The target was dynein axonemal light chain 1, a component of the motors that drive cilia; the sequence used may represent only one domain.

Target sequence: MKKLKILYMSNNLVKDWTEFVKLADLLCLEDLVFVGNPLEEKHFAENNWIEEATKRVPKLKKLDGTPVIKEDEEEEN

Starting minibinder, 75 residues: GIRIRAYINLFKDDNNNPKANIIIIVEDDDDDDDRIEIDRTITVEGGGGDLLAEVLDHVEAEVERALDRLRRRRQ

Co-folded model of the target and the binder:
Amino acid sequence: MKKLKILYMSNNLVKDWTEFVKLADLLCLEDLVFVGNPLEEKHFAENNWIEEATKRVPKLKKLDGTPVIKEDEEEEN
Amino acid sequence: GIRIRAYINLFKDDNNNPKANIIIIVEDDDDDDDRIEIDRTITVEGGGGDLLAEVLDHVEAEVERALDRLRRRRQ
């Protein structure tokens, strides 16, 4: 099975969670670059972008270049 | 192994019509004719919150077509 694992969609027009949650349909998606979308910019300013995004697409292992930690382990030590 | 990357750029054309540019790169580490690059621009017809889902369906279809072509080139 060959599915998309890496998606670059930085600097797009996504502004609300109703569109973002569609990424969860990509069952193999692990690495997402989303920086520069209005949704990301709002939540980055609120200091919760990674947390809110990974709640909605829990399969992500990397978001905007940052490893996603789900088990209290950090991979970049 | 085969690596698949996709780039999505959502935008509006001069008439304010929603569009998506989709670039898909399928690479093989054998390095002979080592990649297939797809570059498409589509008109997105979805209302409200469906634009991304519609684009993602196109991305999956193009990925499948690219993989099939890569296999055929190796036969």
């Amino acid at each position: 099975m060959k599915k998309l694992k890496i998606l670059y969609m930085s600097n797009n027009l996504v502004k609300d969670w109703t569109e973002f949650v569609k990424l969860a349909d990509l069952l193999c998606l692990e690495d997402l670059v989303f920086v520069g979308n209005p949704l990301e910019e709002k939540h980055f300013a609120e200091n919760n972008w990674i947390e809110e995004a990974t709640k909605r697409v829990p399969k992500l292992k990397k978001l905007d270049g940052t490893p996603v930690i789900k088990e209290d382990e950090e991979e970049e030590n | 192994g085969i690596r698949i990357r996709a780039y999505i750029n959502l935008f509006k054309d001069d008439n304010n019509n929603p569009k998506a540019n989709i670039i898909i790169i399928v690479e093989d580490d054998d390095d002979d004719d080592d990649r297939i690059e797809i570059d498409r621009t589509i008109t997105v017809e979805g209302g409200g919150g469906d634009l991304l889902a519609e684009v993602l369906d196109h991305v999956e279809a193009e990925v499948e077509r690219a993989l099939d072509r890569l296999r055929r080139r190796r036969q």

The site comprised a short target strand (Ile6, Leu7, Tyr8), the loops on either side, and a target helix bearing Glu19, Lys22 and Leu23. The binder's first strand paired with the target strand through backbone hydrogen bonds from binder Ala6 and Ile8. Alongside it, the binder's helix set Leu52 and Leu56 against a largely hydrophobic patch that included target Met9, Leu23 and Leu26.

All structures and binding effects described here were computed, not measured. Below, target residues are identified as such, and all others belong to the binder.

## Variant 1: Y7I, G49T

Tyr7, in the first strand, lay against target Tyr8, while loop residue Gly49 grazed target Thr18, Glu19 and Lys22. Predicted binding was essentially unchanged from the running best, so the starting design stayed. Ile7 kept the contact with target Tyr8, suggesting that an aromatic ring was dispensable here, and Thr49 only brushed target Asp16 and Glu19.

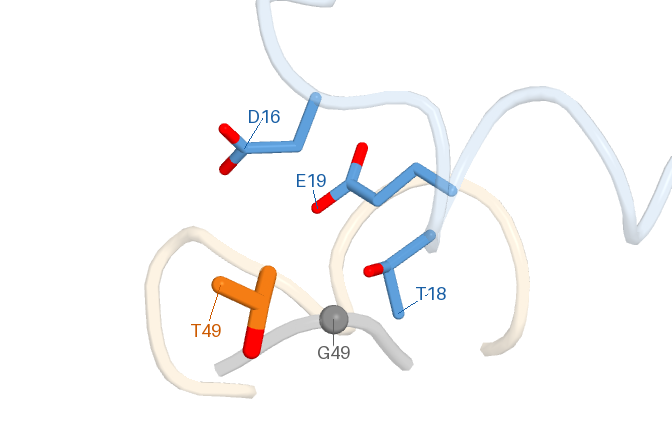
G49T, with the old residue in gray, the new side chain in orange, and target Asp16, Thr18 and Glu19 in blue. In every panel, a dashed line is a polar contact in that particular model; some don't hold up in repeat predictions, and the text doesn't count them.

## Variant 2: A6S, I8V, L56F

In the paired strand, Ala6 touched target Leu4 and Ile8 touched target Leu7; on the helix, Leu56 met target Leu23 and Leu26. The replacements were predicted to be detrimental to binding and were dropped. The binder could not be placed reliably, leaving no contacts to inspect. A polar serine or a bulky phenylalanine may have fitted poorly among the target's leucines.

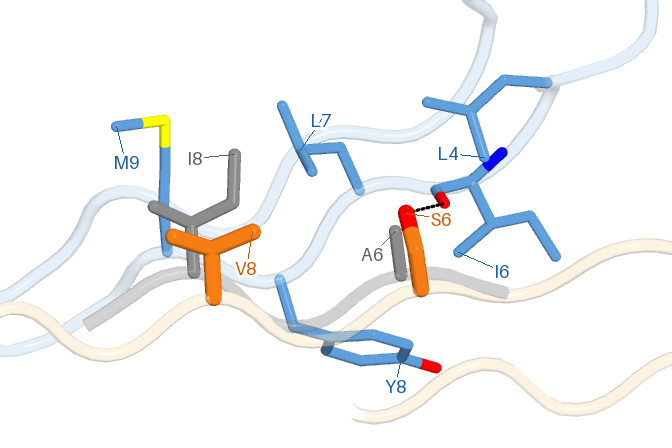
I8V and A6S beside target Leu4, Ile6, Leu7, Tyr8 and Met9.

## Variant 3: I8V, L51T, E60D

Ile8 rested on target Leu7. In the helix, Leu51 hydrogen-bonded through its backbone to target Glu19, and Glu60 had no consistent partner. The computed effect on binding was negligible, and the running best stood. Val8 lost the side-chain contact but kept its backbone bonds to target Tyr8 and Asn12, which may have mattered more. Thr51 only skimmed target Glu19, and Asp60 reached target Lys2.

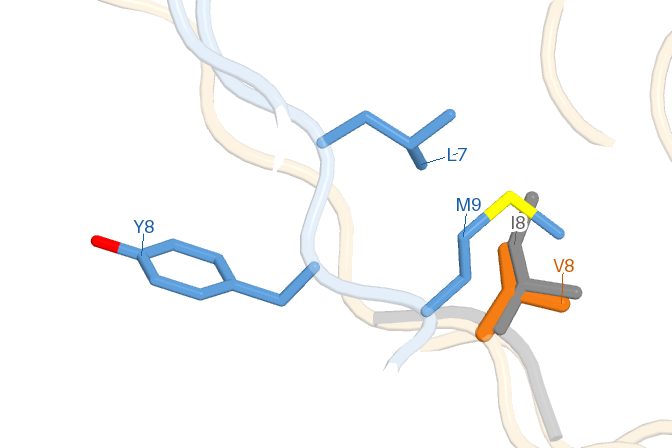
I8V beside target Leu7, Tyr8 and Met9.

## Variant 4: I4Y, I8S, L51K

Ile4, early in the first strand, sat against target Lys3 and Leu4; Ile8 touched target Leu7, and Leu51 bonded to target Glu19. The prediction was a regression from the running best, and the variant was discarded. No dependable binding arrangement emerged. Stripping hydrophobic side chains from positions 8 and 51, or crowding position 4, could each have contributed.

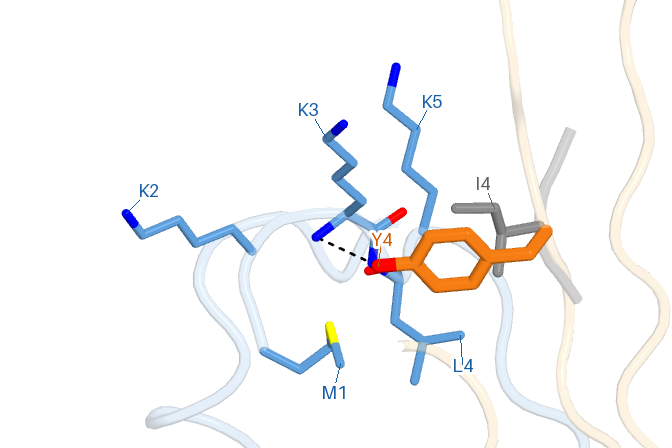
I4Y with the target stretch from Met1 to Lys5.

## Variant 5: A6M, Y7E, D50A

Ala6 touched target Leu4, Tyr7 touched target Tyr8, and Asp50, at the start of the helix, formed a salt bridge with target Lys22. The set was predicted to be neutral for binding and was not kept. Met6 additionally reached target Met1 and Leu7, and Glu7 still met target Tyr8. However, the salt bridge vanished, as did some packing by Leu52 and Ala53, so gains along the strand may have offset losses along the helix.

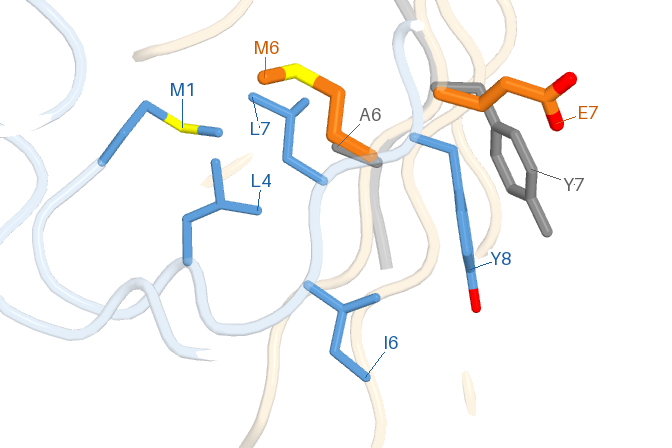
A6M and Y7E near target Met1, Leu4, Ile6, Leu7 and Tyr8.

## Variant 6: R3I, L10H, E60D

Leu10, farther along the first strand, leaned on target Asn12 and bonded to it through the backbone. Arg3 and Glu60 made no lasting target contact. The computed effect on binding was favorable, and this became the running best. His10 added a hydrogen bond to target Asn12 and contact with target Leu13, Asp60 met target Met1, and Ile4 gained a backbone bond to target Lys5. Ile3 stayed unengaged. Extended strand pairing may have helped, but no single replacement could be credited.

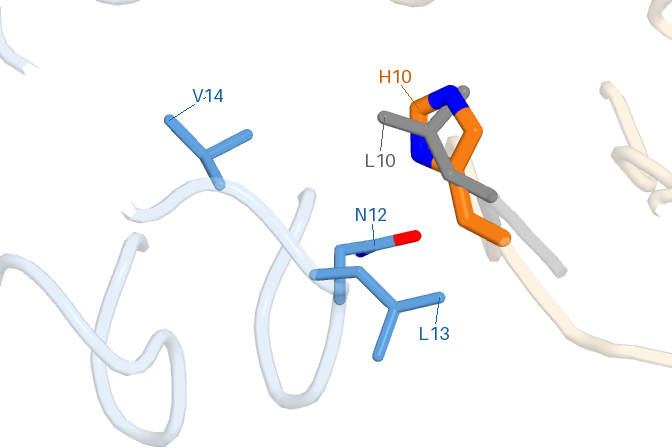
L10H beside target Asn12, Leu13 and Val14.

## Variant 7: I4P, H10I

Ile4 touched target Lys3 and Leu4 and bonded to target Lys5, while His10 engaged target Asn12 and Leu13. Predicted binding improved on the running best, and both replacements were carried forward.

Pro4 added packing against target Lys5 and a backbone bond to target Ile6, which Ile3 now touched as well. Proline has no amide hydrogen to donate, but its carbonyl can accept hydrogen bonds, and its ring may have held the backbone in a suitable shape. Ile10 kept only the backbone bond to target Asn12, so histidine's extra contacts were apparently dispensable.

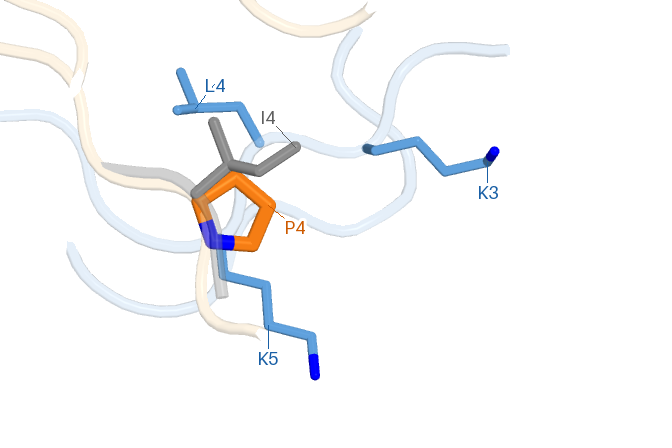
I4P beside target Lys3, Leu4 and Lys5.

## Variant 8: I8M, D50R, D60E

Ile8 lay on target Leu7, Asp50 grazed target Glu19, and Asp60 now touched target Lys2. The combination was expected to be neutral for binding, leaving the running best in place. Met8 also reached target Met9, Arg50 bonded through its backbone to target Glu19, and Glu60 added contact with target Leu26 and a hydrogen bond to target Lys3. More contacts thus did not guarantee better predicted binding.

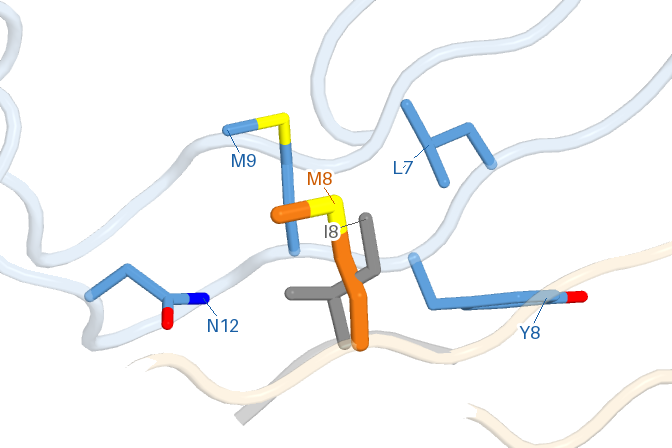
I8M with target Leu7, Tyr8, Met9 and Asn12.

## Variant 9: P4F, A6Y, I10L

Pro4 fitted against target Lys3, Leu4 and Lys5, Ala6 touched target Leu4, and Ile10 bonded to target Asn12. The computed effect on binding was strongly unfavorable, and the variant was rejected. Its position on the target was uncertain. Since leucine had occupied position 10 at the start, the two large aromatic rings were the likelier cause, perhaps by holding the strands apart.

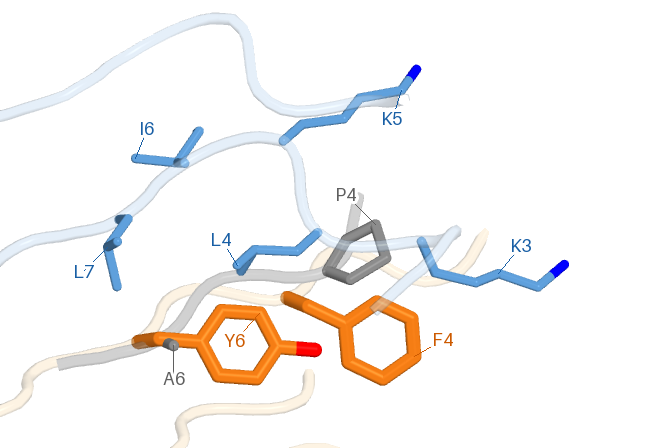
P4F and A6Y with the target stretch from Lys3 to Leu7.

## Variant 10: A6M, I10V, L52F

Ala6 met target Leu4, Ile10 bonded to target Asn12, and Leu52 nestled among target Met9, Glu19 and Leu23. The prediction was a large regression from the running best, so nothing was kept. Met6 added target Leu7, and Val10 touched target Asn12 and Leu13. Phe52 reached target Val14, but neither it nor Leu56 now touched target Leu23. Because Met6 had been tolerated in variant 5, albeit in another background, phenylalanine disturbing the helix packing was a plausible explanation.

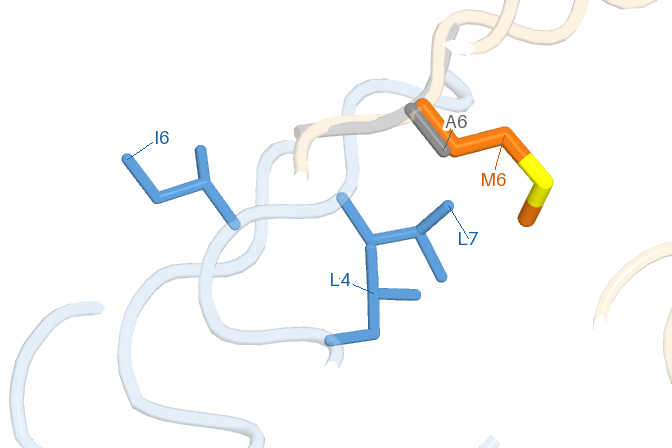
A6M beside target Leu4, Ile6 and Leu7.

## Variant 11: K19R, D32P, I42V

Lys19 in the second strand, Asp32 in a loop and Ile42 in the third strand all lacked stable target contacts. The replacements were predicted to be beneficial for binding and entered the running best. The new residues did not engage the target either, so contacts did not explain the gain. An indirect effect on the binder's fold, such as proline stiffening the loop, was possible.

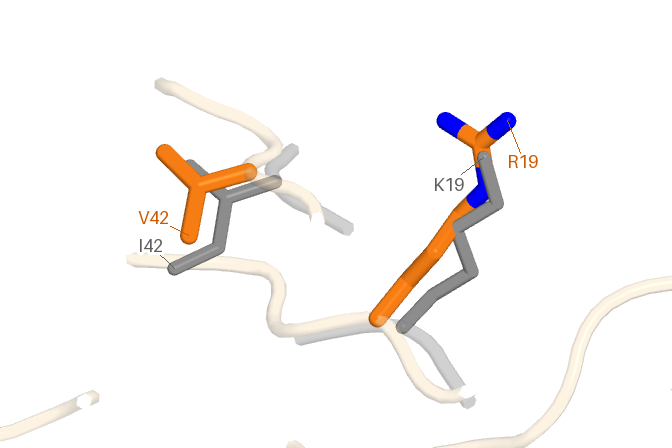
K19R and I42V, with no target residue near enough to be drawn.

## Variant 12: P4K, Y7L, I10Q

Pro4 rested on target Leu4 and Lys5, Tyr7 lay on target Tyr8, and Ile10 bonded to target Asn12. The computed effect on binding was unfavorable, and the set was dropped. Leu7 preserved its contact, and Gln10 added a hydrogen bond to target Leu13. Lys4 kept the backbone bonds but touched target Lys3 instead of Lys5, while Ile3 lost target Ile6. Losing proline's rigidity, or adding positive charge beside the target's lysines, may have outweighed the gain.

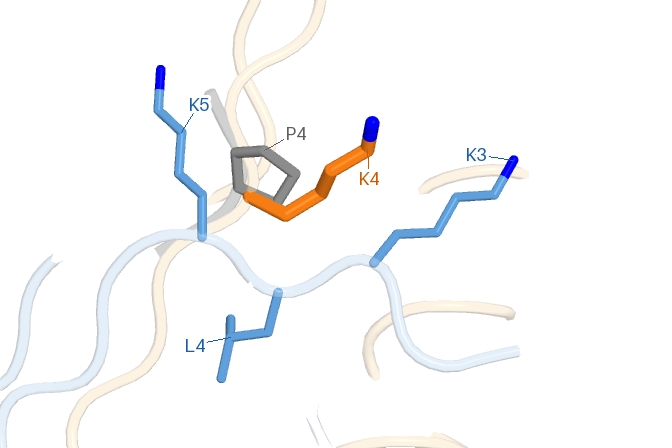
P4K beside target Lys3, Leu4 and Lys5.

## Variant 13: G1S, D50L, L51S

Terminal Gly1 had no regular target partner, Asp50 was again salt-bridged to target Lys22, and Leu51 bonded to target Glu19. Predicted binding showed no real change from the running best, which was retained. Ser1 remained unengaged, Leu50 and Ser51 only brushed target Glu19, and Leu52 gained a backbone bond to it. As in variant 5, the salt bridge seemed expendable, perhaps because water competes well for surface charges.

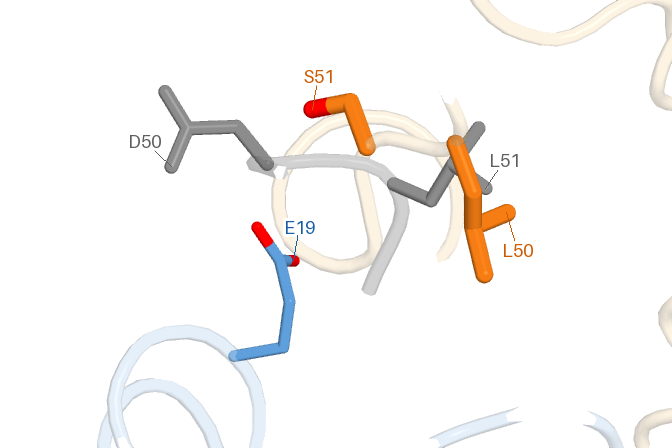
D50L and L51S near target Glu19, with the old binder superimposed on the new pose.

## Variant 14: P4L, I8L, D57Y

Pro4 touched target Leu4 and Lys5, Ile8 touched target Leu7, and helix residue Asp57 had no persistent contact. The variant was predicted to be detrimental to binding and was set aside. Binder Leu4 touched only target Leu4, losing both backbone bonds, and Ile3 and Leu67 also lost contacts. Leu8 shifted its packing to target Met9, while Tyr57 found no partner. Fraying at the start of the strand pairing was a likely reason.

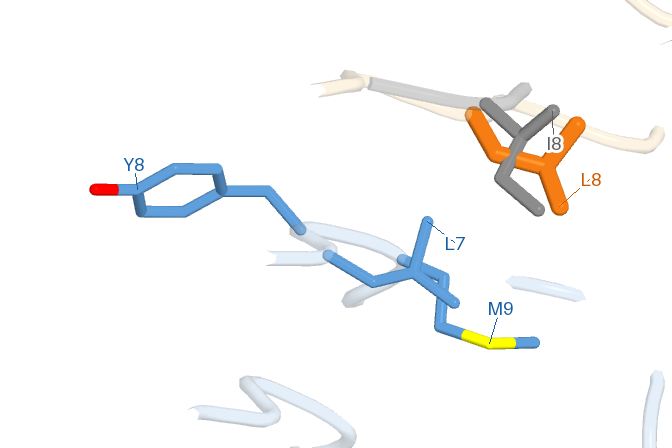
I8L beside target Leu7, Tyr8 and Met9.

## Variant 15: I8V, I36V, R40K

Ile8 lay against target Leu7, whereas Ile36 and Arg40, in the third strand, made no sustained target contact. The computed effect on binding was negligible, and the running best stood. Val8 again gave up target Leu7 while keeping its backbone bonds, and Val36 and Lys40 stayed off the interface. These conservative replacements apparently left the essential pairing intact.

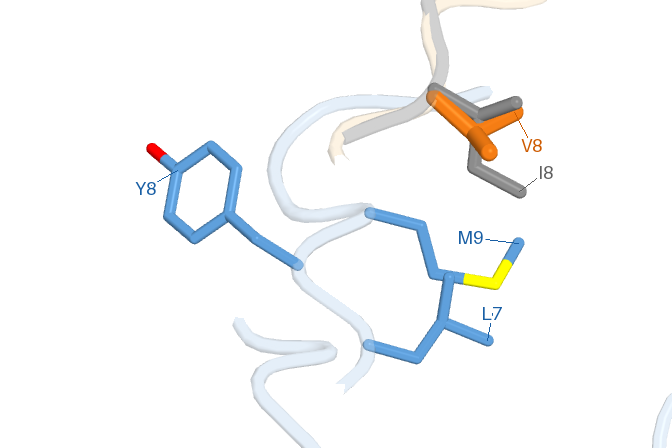
I8V with target Leu7, Tyr8 and Met9.

## Variant 16: I8V, P18L, D50L

Ile8 touched target Leu7, Pro18 in the second strand had no stable partner, and Asp50 paired with target Lys22. The prediction was an improvement on the running best, and all three replacements were adopted. Val8 kept its backbone bonds, and Leu18 grazed target Leu13. The salt bridge was lost, but Leu50 and Leu52 joined Leu51 in bonding to target Glu19 through the backbone.

A helix's first turn exposes amide groups that suit a carboxylate, which may explain the gain. I8V and D50L had each appeared in neutral variants, so P18L or the combination may have made the difference.

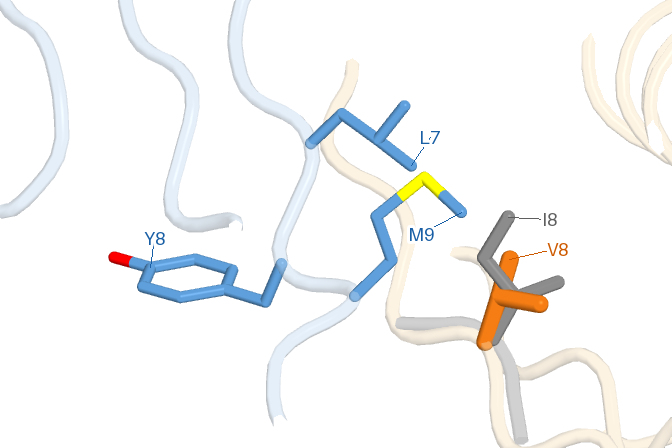
I8V near target Leu7, Tyr8 and Met9.

## Variant 17: A6T, E64Q

Ala6 touched target Leu4 and bonded to target Ile6 and Tyr8, while helix residue Glu64 scarcely reached target Lys3. The pair was predicted to be strongly detrimental to binding and was rejected. Thr6 kept those interactions and added target Leu7, and Gln64 had no lasting contact. Pro4, however, lost both backbone bonds and its packing against target Lys5. Threonine branches close to the backbone and may have pried the strands apart, although its effect was not isolated.

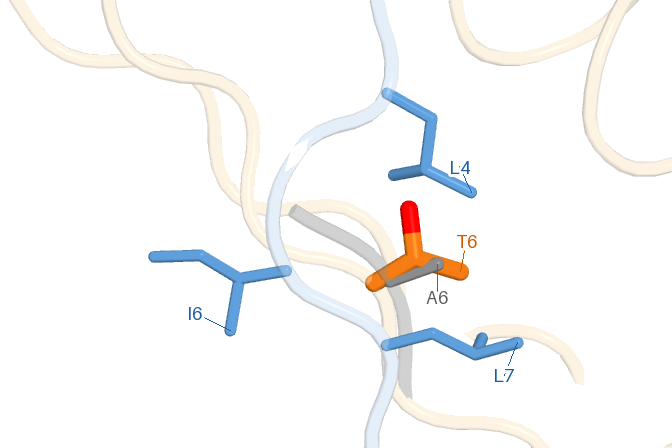
A6T beside target Leu4, Ile6 and Leu7.

## The resulting design

Variant 16 was the best overall, with a confidently modelled interface and far better predicted binding than the start. It carried R3I, I4P, I8V, L10I, P18L, K19R, D32P, I42V, D50L and E60D.

Final sequence: GIIPRAYVNIFKDDNNNLRANIIIIVEDDDDPDDRIEIDRTVTVEGGGGLLLAEVLDHVDAEVERALDRLRRRRQ

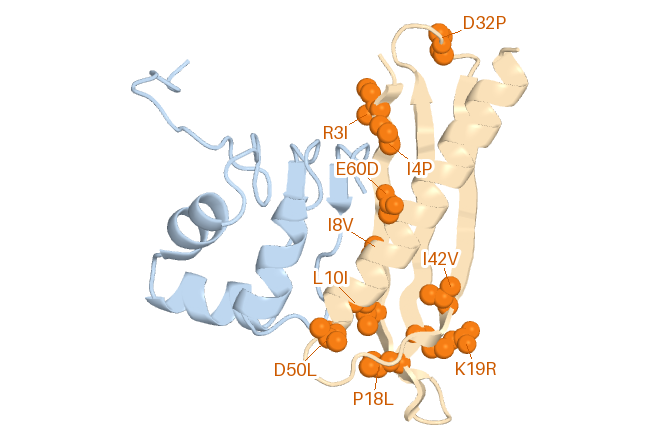
The final complex, with the target in pale blue, the binder in pale orange, and side chains that differ from the start as orange spheres.

## What this target wants

The predictions favored a binder strand, positions 4 to 10, whose backbone bonded to target Lys5, Ile6, Tyr8 and Asn12. They preferred proline at position 4 and a small alanine at 6, although methionine was tolerated there once. Position 8 accepted isoleucine, valine or methionine, and positions 7 and 10 accommodated both polar and hydrophobic side chains.

On the helix, they favored leucines at 52 and 56 around target Leu23, with the backbone of positions 50 to 52 bonded to target Glu19. A salt bridge to target Lys22 appeared optional.

The choices to avoid were aromatic residues, lysine or leucine at 4; serine, threonine or tyrosine at 6; serine at 8; and phenylalanine at 52 or 56. Each was tested alongside other replacements, so these warnings remain inferences. Overall, the predictions favored preserving the strand pairing and helix packing over simply adding contacts.